Side-chain replacements in an antibody Fv against a Chloroflexota nucleotidyltransferase domain protein

The target was a polymerase beta nucleotidyltransferase domain-containing protein from Chloroflexota.

Target sequence: MPFRFILTPMNQQRHAQLKKALDQIFHVLITQYQPEKIILFGSMATGNVTEWSDLDLVIIKETSLPFLQRLKQIALLCLAPVSVNYFIYTPQEFEQMVAERHHFICNEVLAKGKVLYERQPAPAVA

Starting Fv, numbered sequentially along each chain: VH: QVQLVQSGAEVKKPGASVKVSCKAFGYTFTRYIIHWVRQAPGQGLEWVGRILPAVGYTNYAQKFQGRVTMTRDTSISTAYMELSRLRSDDTAVYYCARTATFRAAFDIWGQGTMVTVSS VL: DIQMTQSPSSVSASVGDRVTIACRASESINNQLNWYQQRPGKAPQLLIYAASKLHSGVPSRFSGSGSGTDFTLTINSLQPEDFATYYCQQWLNLPETFGGGTKLEIK

Predicted starting complex, target first:
């Protein structure tokens, strides 16, 4: 008798796969890319992971590179066995979108996301 | 001086939990990552996991996933590692160590906490 | 997981000797390798980071070289205080992993 496959274990397997990839990507970012901030959003931040879920990351990085070159740089730096949606903004670009009440930034990224990393200021010099 | 000071030695029975503390002195606690590394008697070093104190994000080695919890209290510059369902092969010295985010070099280590698990 | 293999597992040498310790990674880790010294009964201490850069306060008789998969730690003119166990560590991938250690004994 063939055994019908139940999708609930697939959601748990996908979550574990995404977490492993996230941990490695995060490690590479903070040790090699050195961004100002990393925000996890989407299904991994809310916990509503399905077998089709991807990783969704906003990365705030001071850079002079144009947008497409930022994506190329990150794609070459962070090799992962899962799909990752990278959104790489300068601090100024991100602040402008917040000030403009950009729906995606305010409602998906800030309201539902989790800040994984934020660069801390240097200590004061004595 | 910059230092990490850990809680004292612990003796536990199999199945129990242990919580080790690591207090930071002389530097901005939230600027550095806290790692936990263990060393069984006569053995080498084994990475257990890490915590980013500013936000509380953690990464654990797979063999400890589900048994280890790393936390911190930034108001007292202290990191914690809790290991549950202890077994005899968890007997080790547990170290905390710090690293800057851009470098992953453990430049300051705590003195170590001996955890002994025996029946 | 990236495995780190150290050789030799132990070595005996005299004061003044030159000692070389090898560390091999199971896959390329570029220059993302550190060396630590652990004296008996003490916590490890950082010697070298990024394969070849001396940590502050480390004597110049210590040096590191290599990239990719093959790395070496060299101690020139061995001193009595260099009796210790030496560990390499990769930090390219999680979990971060250490070599098995090399115990240096002074004759």
């Amino acid at each position: 008798m063939p055994f019908r496959f139940i999708l609930t274990p697939m959601n748990q397997q996908r979550h574990a796969q995404l977490k492993k990839a996230l941990d490695q990507i995060f490690h590479v970012l903070i040790t090699q890319y050195q961004p100002e901030k990393i925000i996890l959003f989407g299904s991994m931040a809310t916990g509503n992971v399905t077998e089709w879920s991807d990783l969704d990351l906003v990365i705030i990085k001071e850079t002079s590179l144009p947008f497409l070159q930022r994506l190329k740089q990150i794609a070459l730096l962070c090799l992962a066995p899962v799909s990752v949606n990278y959104f790489i903004y300068t601090p100024q670009e991100f602040e402008q979108m917040v000030a403009e009440r950009h729906h995606f930034i305010c409602n998906e990224v800030l309201a539902k996301g989790k800040v994984l990393y934020e660069r801390q200021p240097a200590p004061a010099v004595a | 001086q910059v230092q990490l000071v850990q809680s004292g030695a612990e003796v536990k029975k199999p199945g129990a939990s242990v919580k080790v503390s690591c207090k930071a002195f002389g530097y901005t606690f939230t600027r550095y990552i806290i790692h936990w590394v263990r060393q069984a008697p006569g053995q080498g070093l084994e990475w257990v996991g890490r915590i980013l104190p500013a936000v509380g994000y953690t990464n654990y080695a797979q063999k400890f996933q589900g048994r280890v919890t790393m936390t911190r209290d930034t108001s007292i510059s202290t990191a914690y590692m809790e290991l549950s369902r202890l077994r005899s092969d968890d007997t080790a010295v547990y170290y905390c160590a710090r690293t800057a985010t851009f470098r992953a070099a453990f430049d300051i280590w705590g003195q170590g906490t001996m955890v002994t698990v025996s029946s | 997981d990236i495995q780190m293999t150290q050789s030799p597992s132990s070595v005996s040498a005299s004061v003044g000797d030159r000692v070389t310790i090898a560390c091999r990674a199971s896959e390329s880790i570029n220059n993302q390798l550190n060396w630590y010294q652990q004296r008996p009964g003490k916590a490890p201490q950082l010697l070298i980071y990024a394969a070849s850069k001396l940590h502050s306060g480390v004597p110049s008789r210590f040096s590191g070289s290599g990239s990719g998969t093959d790395f070496t730690l060299t101690i020139n003119s061995l001193q009595p205080e260099d009796f210790a166990t030496y560990y390499c560590q990769q930090w390219l991938n999680l979990p971060e992993t250490f070599g098995g250690g090399t115990k240096l004994e002074i004759k």

Every structure and outcome here reflects a computed view of the interface, not a laboratory measurement.

1. The first candidate carried VH R50F, replacing an arginine that hydrogen-bonded to target His27 and lay against it. The calculation strongly disfavored it. No reliable binding mode emerged, possibly because phenylalanine offers a surface for packing but cannot supply the hydrogen bond.

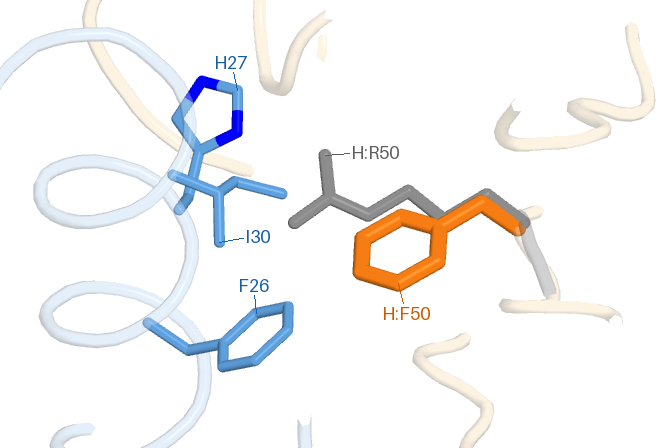
VH R50F overlaid on the starting pose, with the old side chain gray, the new one orange, and target Phe26, His27 and Ile30 blue. These views use one predicted model apiece and draw its polar contacts as dashes; the text counts only contacts that most of the models share.

2. VH L52H changed a leucine that rested against target Phe26. Predicted affinity was much lower than for the starting Fv, which remained the working design. The complex could not be modelled with confidence, but a polar imidazole was probably a poor substitute for an aliphatic group beside that hydrophobic ring.

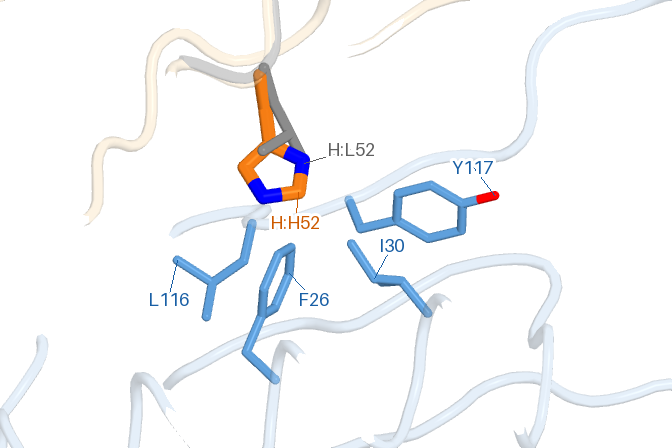
VH L52H overlaid on the starting pose near target Phe26, Ile30, Leu116 and Tyr117.

3. VL L94D replaced a leucine that touched target Asp23 and His27 and made a backbone hydrogen bond to target Gln24. The predicted effect was strongly negative. The Fv's placement became uncertain, plausibly because aspartate removed nonpolar surface and brought a negative charge close to target Asp23.

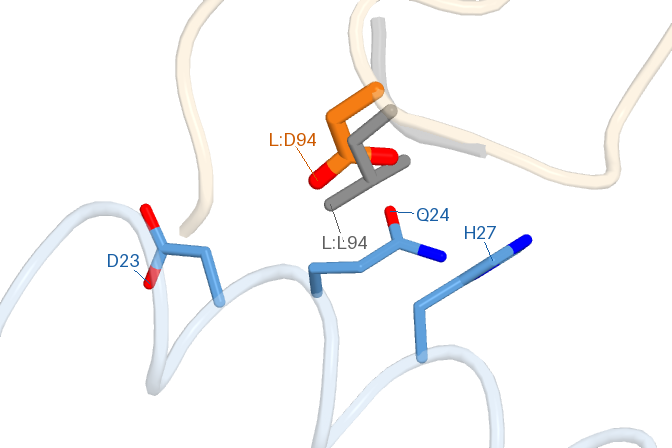
VL L94D overlaid on the starting pose beside target Asp23, Gln24 and His27.

4. This candidate combined VH R31Y, VH R50L and VL E96Y. VH Arg31 had leaned on target Pro123, while target His27 had a hydrogen bond and close contact with VH Arg50 and a glancing contact with VL Glu96. The combination was heavily disfavored by the calculation and gave no dependable structure. Losing the VH Arg50 hydrogen bond may again have mattered, though the replacements could not be judged separately.

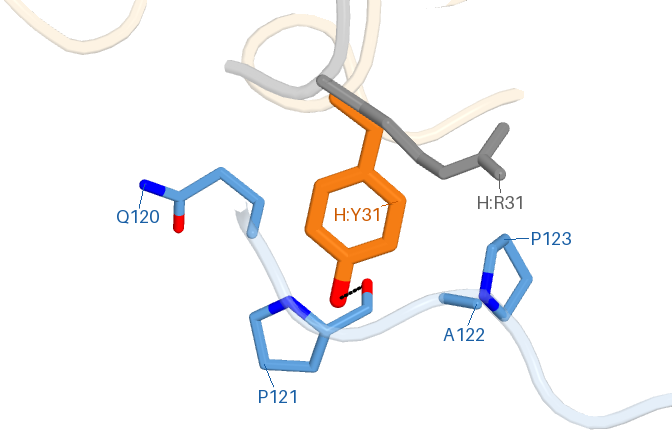
VH R31Y with target Gln120, Pro121, Ala122 and Pro123.

5. VL Q32M and VL L92G altered lightly engaged residues: VL Gln32 grazed the target's own Gln32, and VL Leu92 brushed target Gln24, His27, Val28 and Gln32. Predicted affinity was lower, and the binding geometry was unresolved. Such faint contacts did not explain the loss, although glycine might have loosened CDR-L3.

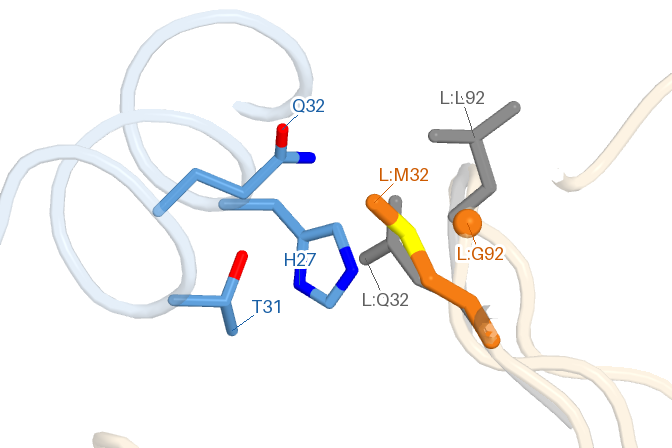
VL L92G and VL Q32M near target His27, Thr31 and Gln32.

6. VH R31T, tested alone, shortened the residue that lay against target Pro123. The predicted effect was negative, so the starting Fv was kept. There was no trustworthy structure to inspect, but threonine may have lacked the reach to cover that target loop.

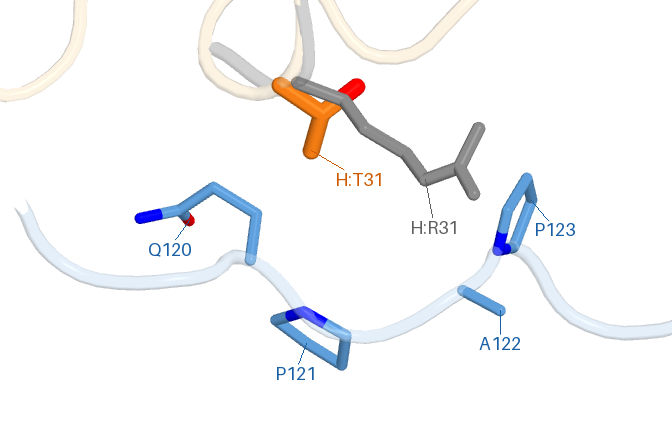
VH R31T overlaid on the starting pose beside target Gln120 through Pro123.

7. VH I33F, VH L52I and VH T58E came together. VH Ile33 had only skimmed target Ile30, VH Leu52 had sat against target Phe26, and VH Thr58 had scarcely reached target Lys19 and Asp23. The calculation favored this candidate, and it became the working design. VH Phe33 pressed against target Ile30 and Tyr117, VH Ile52 kept the Phe26 contact, and VH Glu58 formed a salt bridge and a backbone hydrogen bond with target Lys19. Nearby, VH Tyr57 gained contact with target Leu22, while VH Arg50 lost its packing against target His27 but kept the hydrogen bond. Fuller hydrophobic packing and charge pairing could both have helped, but neither was tested alone.

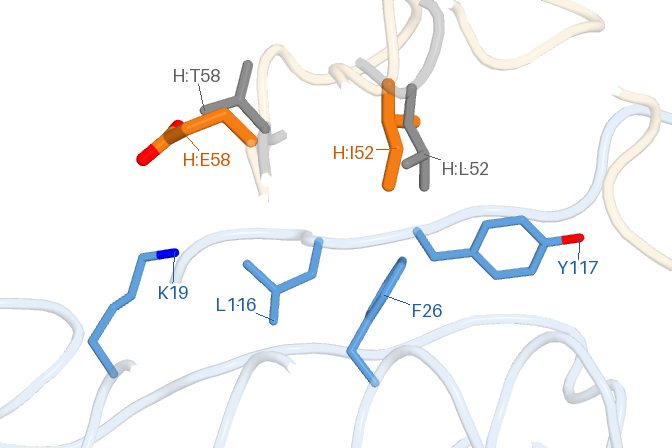
VH L52I and VH T58E with target Lys19, Phe26, Leu116 and Tyr117.

8. The next candidate added VH Y57H, VH T101Q and VH F102L. VH Tyr57 had nestled among target Leu22, Phe26 and Leu116 and hydrogen-bonded to target Asp23. VH Thr101 had touched target Tyr117, and VH Phe102 had met target Gln34 and Arg119. Predicted affinity was far lower than for the working design, and no clear arrangement emerged. Histidine may have been too small and polar to do the tyrosine's job, though the CDR-H3 replacements could also have contributed.

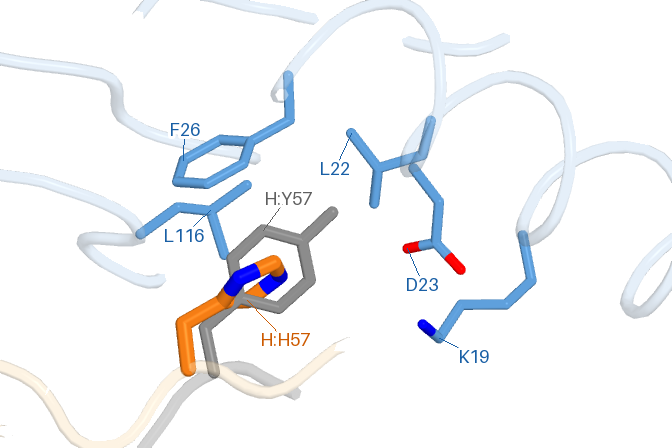
VH Y57H among target Lys19, Leu22, Asp23, Phe26 and Leu116.

9. VH R31I replaced an arginine that, in the working design, touched target Gln120 and Pro123 and hydrogen-bonded to the backbone of target Pro121. The predicted effect was large and negative. Isoleucine kept only the Pro123 contact, the Fv shifted, and VH Thr101 came away from target Tyr117. Together with the threonine result, this suggested that a short, branched side chain could not match arginine's reach and polar tip.

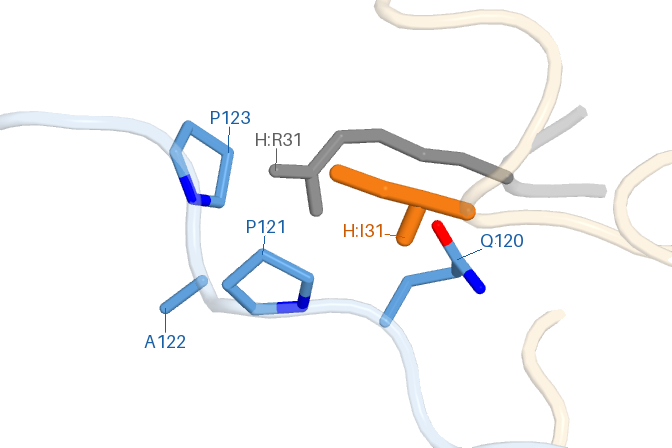
VH R31I beside target Gln120, Pro121, Ala122 and Pro123.

10. VH R50W, VH T101S and VH F102K changed, respectively, the hydrogen-bond partner of target His27, a neighbor of target Tyr117, and the ring lying against target Gln34 and Arg119. The calculation strongly disfavored the set and left its placement in doubt. Tryptophan may have fitted the arginine's space poorly, and lysine may have been repelled by target Arg119, but the individual effects were unknown.

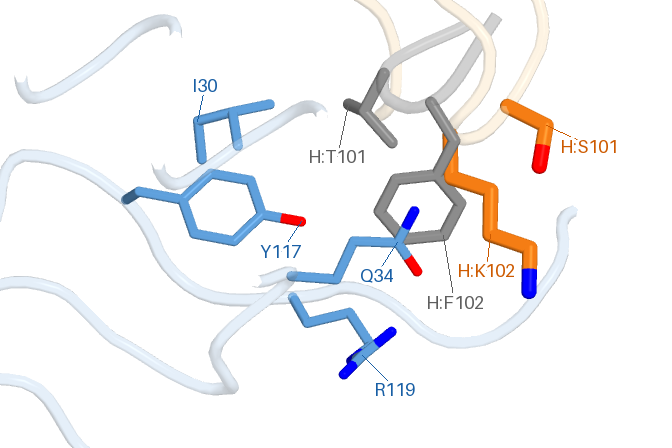
VH F102K and VH T101S with target Ile30, Gln34, Tyr117 and Arg119.

11. VL W91L replaced a tryptophan that rested on target Thr31 and made a backbone hydrogen bond to target His27. Predicted affinity was much lower, with no convincing model of the complex. Since leucine can in principle make the same backbone bond, the broad indole ring probably mattered, either for covering the target helix or for supporting CDR-L3.

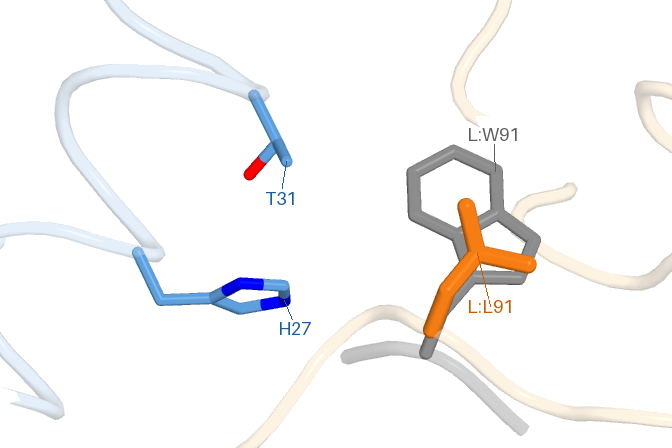
VL W91L next to target His27 and Thr31.

12. VH F33N and VH R50K altered the ring that met target Ile30 and Tyr117 and the arginine that bonded to target His27. The predicted effect was sharply negative, and new contacts could not be assigned. Asparagine probably suited the hydrophobic patch poorly, and lysine kept the charge without arginine's hydrogen-bonding geometry. Either replacement, or both, could have been responsible.

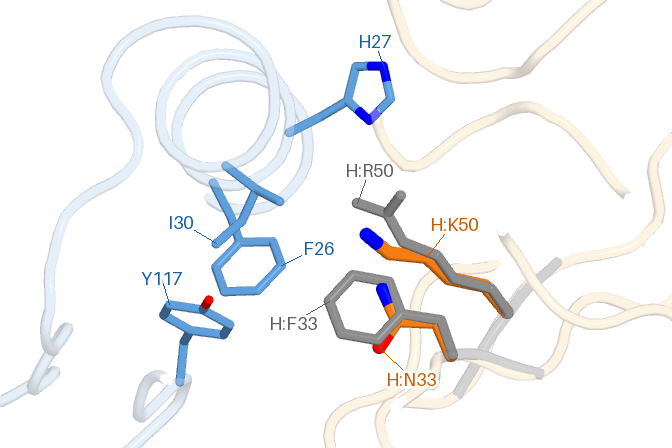
VH F33N and VH R50K overlaid on the working design's pose near target Phe26, His27, Ile30 and Tyr117.

13. VH F102E put an acid in place of the ring that lay against target Gln34 and Arg119. Predicted affinity was higher, and the replacement joined the working design. VH Glu102 only grazed target Gln34, so the contacts did not explain the gain. A negative charge near target Arg119 may have helped, although no salt bridge appeared. The earlier leucine and lysine at this position had come with other replacements and offered no clean comparison.

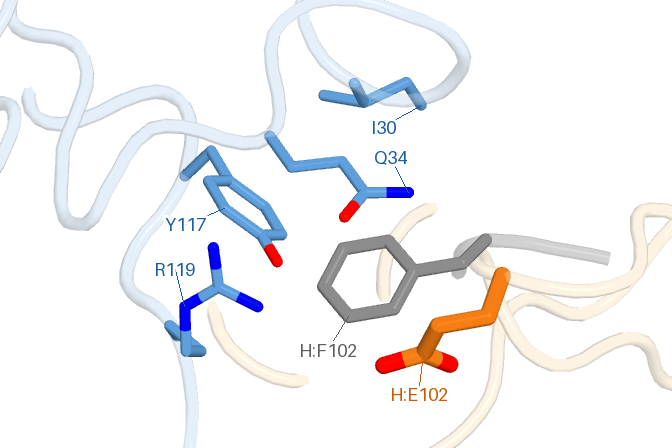
VH F102E with target Ile30, Gln34, Tyr117 and Arg119.

14. VH I52V trimmed the residue against target Phe26, while VH A54L enlarged one that hardly reached target Gln120. The pair was favored by the calculation and carried forward. VH Val52 still met target Phe26, and VH Leu54 lay along target Glu118 and Gln120. VH Arg50 also gained contact with target Phe26, as did VH Thr101 with target Ile30. Leucine may have added useful surface while valine let its neighbors settle closer, but the credit belonged to the pair.

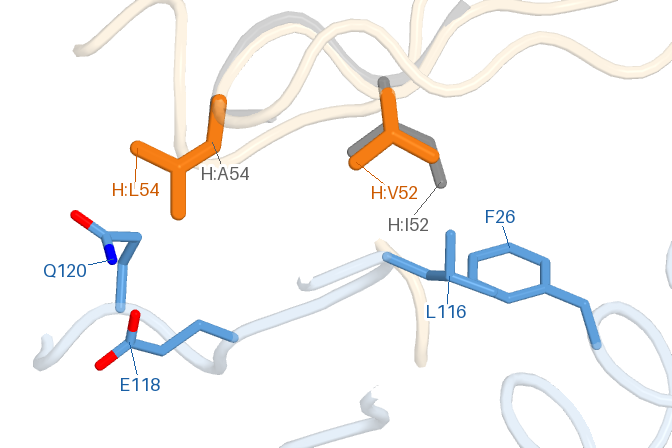
VH I52V and VH A54L near target Phe26, Leu116, Glu118 and Gln120.

Candidate 14 was the best overall, with a confidently modelled interface and much higher predicted affinity than the start. It carried VH I33F, L52V, A54L, T58E and F102E, with VL unchanged.

Final sequence: VH: QVQLVQSGAEVKKPGASVKVSCKAFGYTFTRYFIHWVRQAPGQGLEWVGRIVPLVGYENYAQKFQGRVTMTRDTSISTAYMELSRLRSDDTAVYYCARTATERAAFDIWGQGTMVTVSS VL: DIQMTQSPSSVSASVGDRVTIACRASESINNQLNWYQQRPGKAPQLLIYAASKLHSGVPSRFSGSGSGTDFTLTINSLQPEDFATYYCQQWLNLPETFGGGTKLEIK

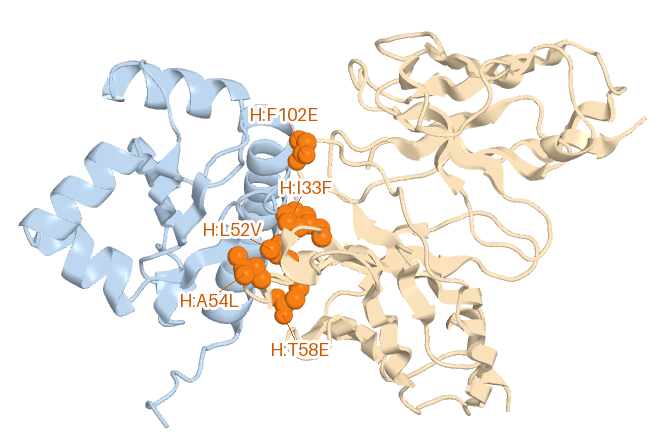
The final complex, with the target pale blue, the Fv pale orange, and side chains that differ from the start as orange spheres.

The predictions favored a binder that covered the target's hydrophobic patch, formed by helix residues Leu22, Phe26 and Ile30 and strand residues Val115, Leu116 and Tyr117. In the best design this cover came from aromatic VH Phe33 and Tyr57, aliphatic VH Val52 and Val55, and VH Thr101. VH Leu54 extended it toward target Glu118 and Gln120. Support for VH Phe33, Val52, Leu54 and Glu58 came only from combined replacements.

Around that patch, the predictions favored long hydrogen-bond donors, with VH Arg50 at target His27 and VH Arg31 at the backbone of target Pro121. They also favored large nonpolar side chains, VL Trp91 and Leu94, against the target helix, and glutamate over phenylalanine at VH position 102. VH Tyr57 and Asn59 supplied hydrogen bonds to target Asp23. VH Glu58 kept its backbone bond to target Lys19, though the salt bridge was absent from the final model.

The changes to avoid, by these predictions, were removing either VH arginine at positions 31 and 50, putting a polar ring at VH position 52, shrinking VL Trp91, and placing an acid at VL position 94 beside target Asp23.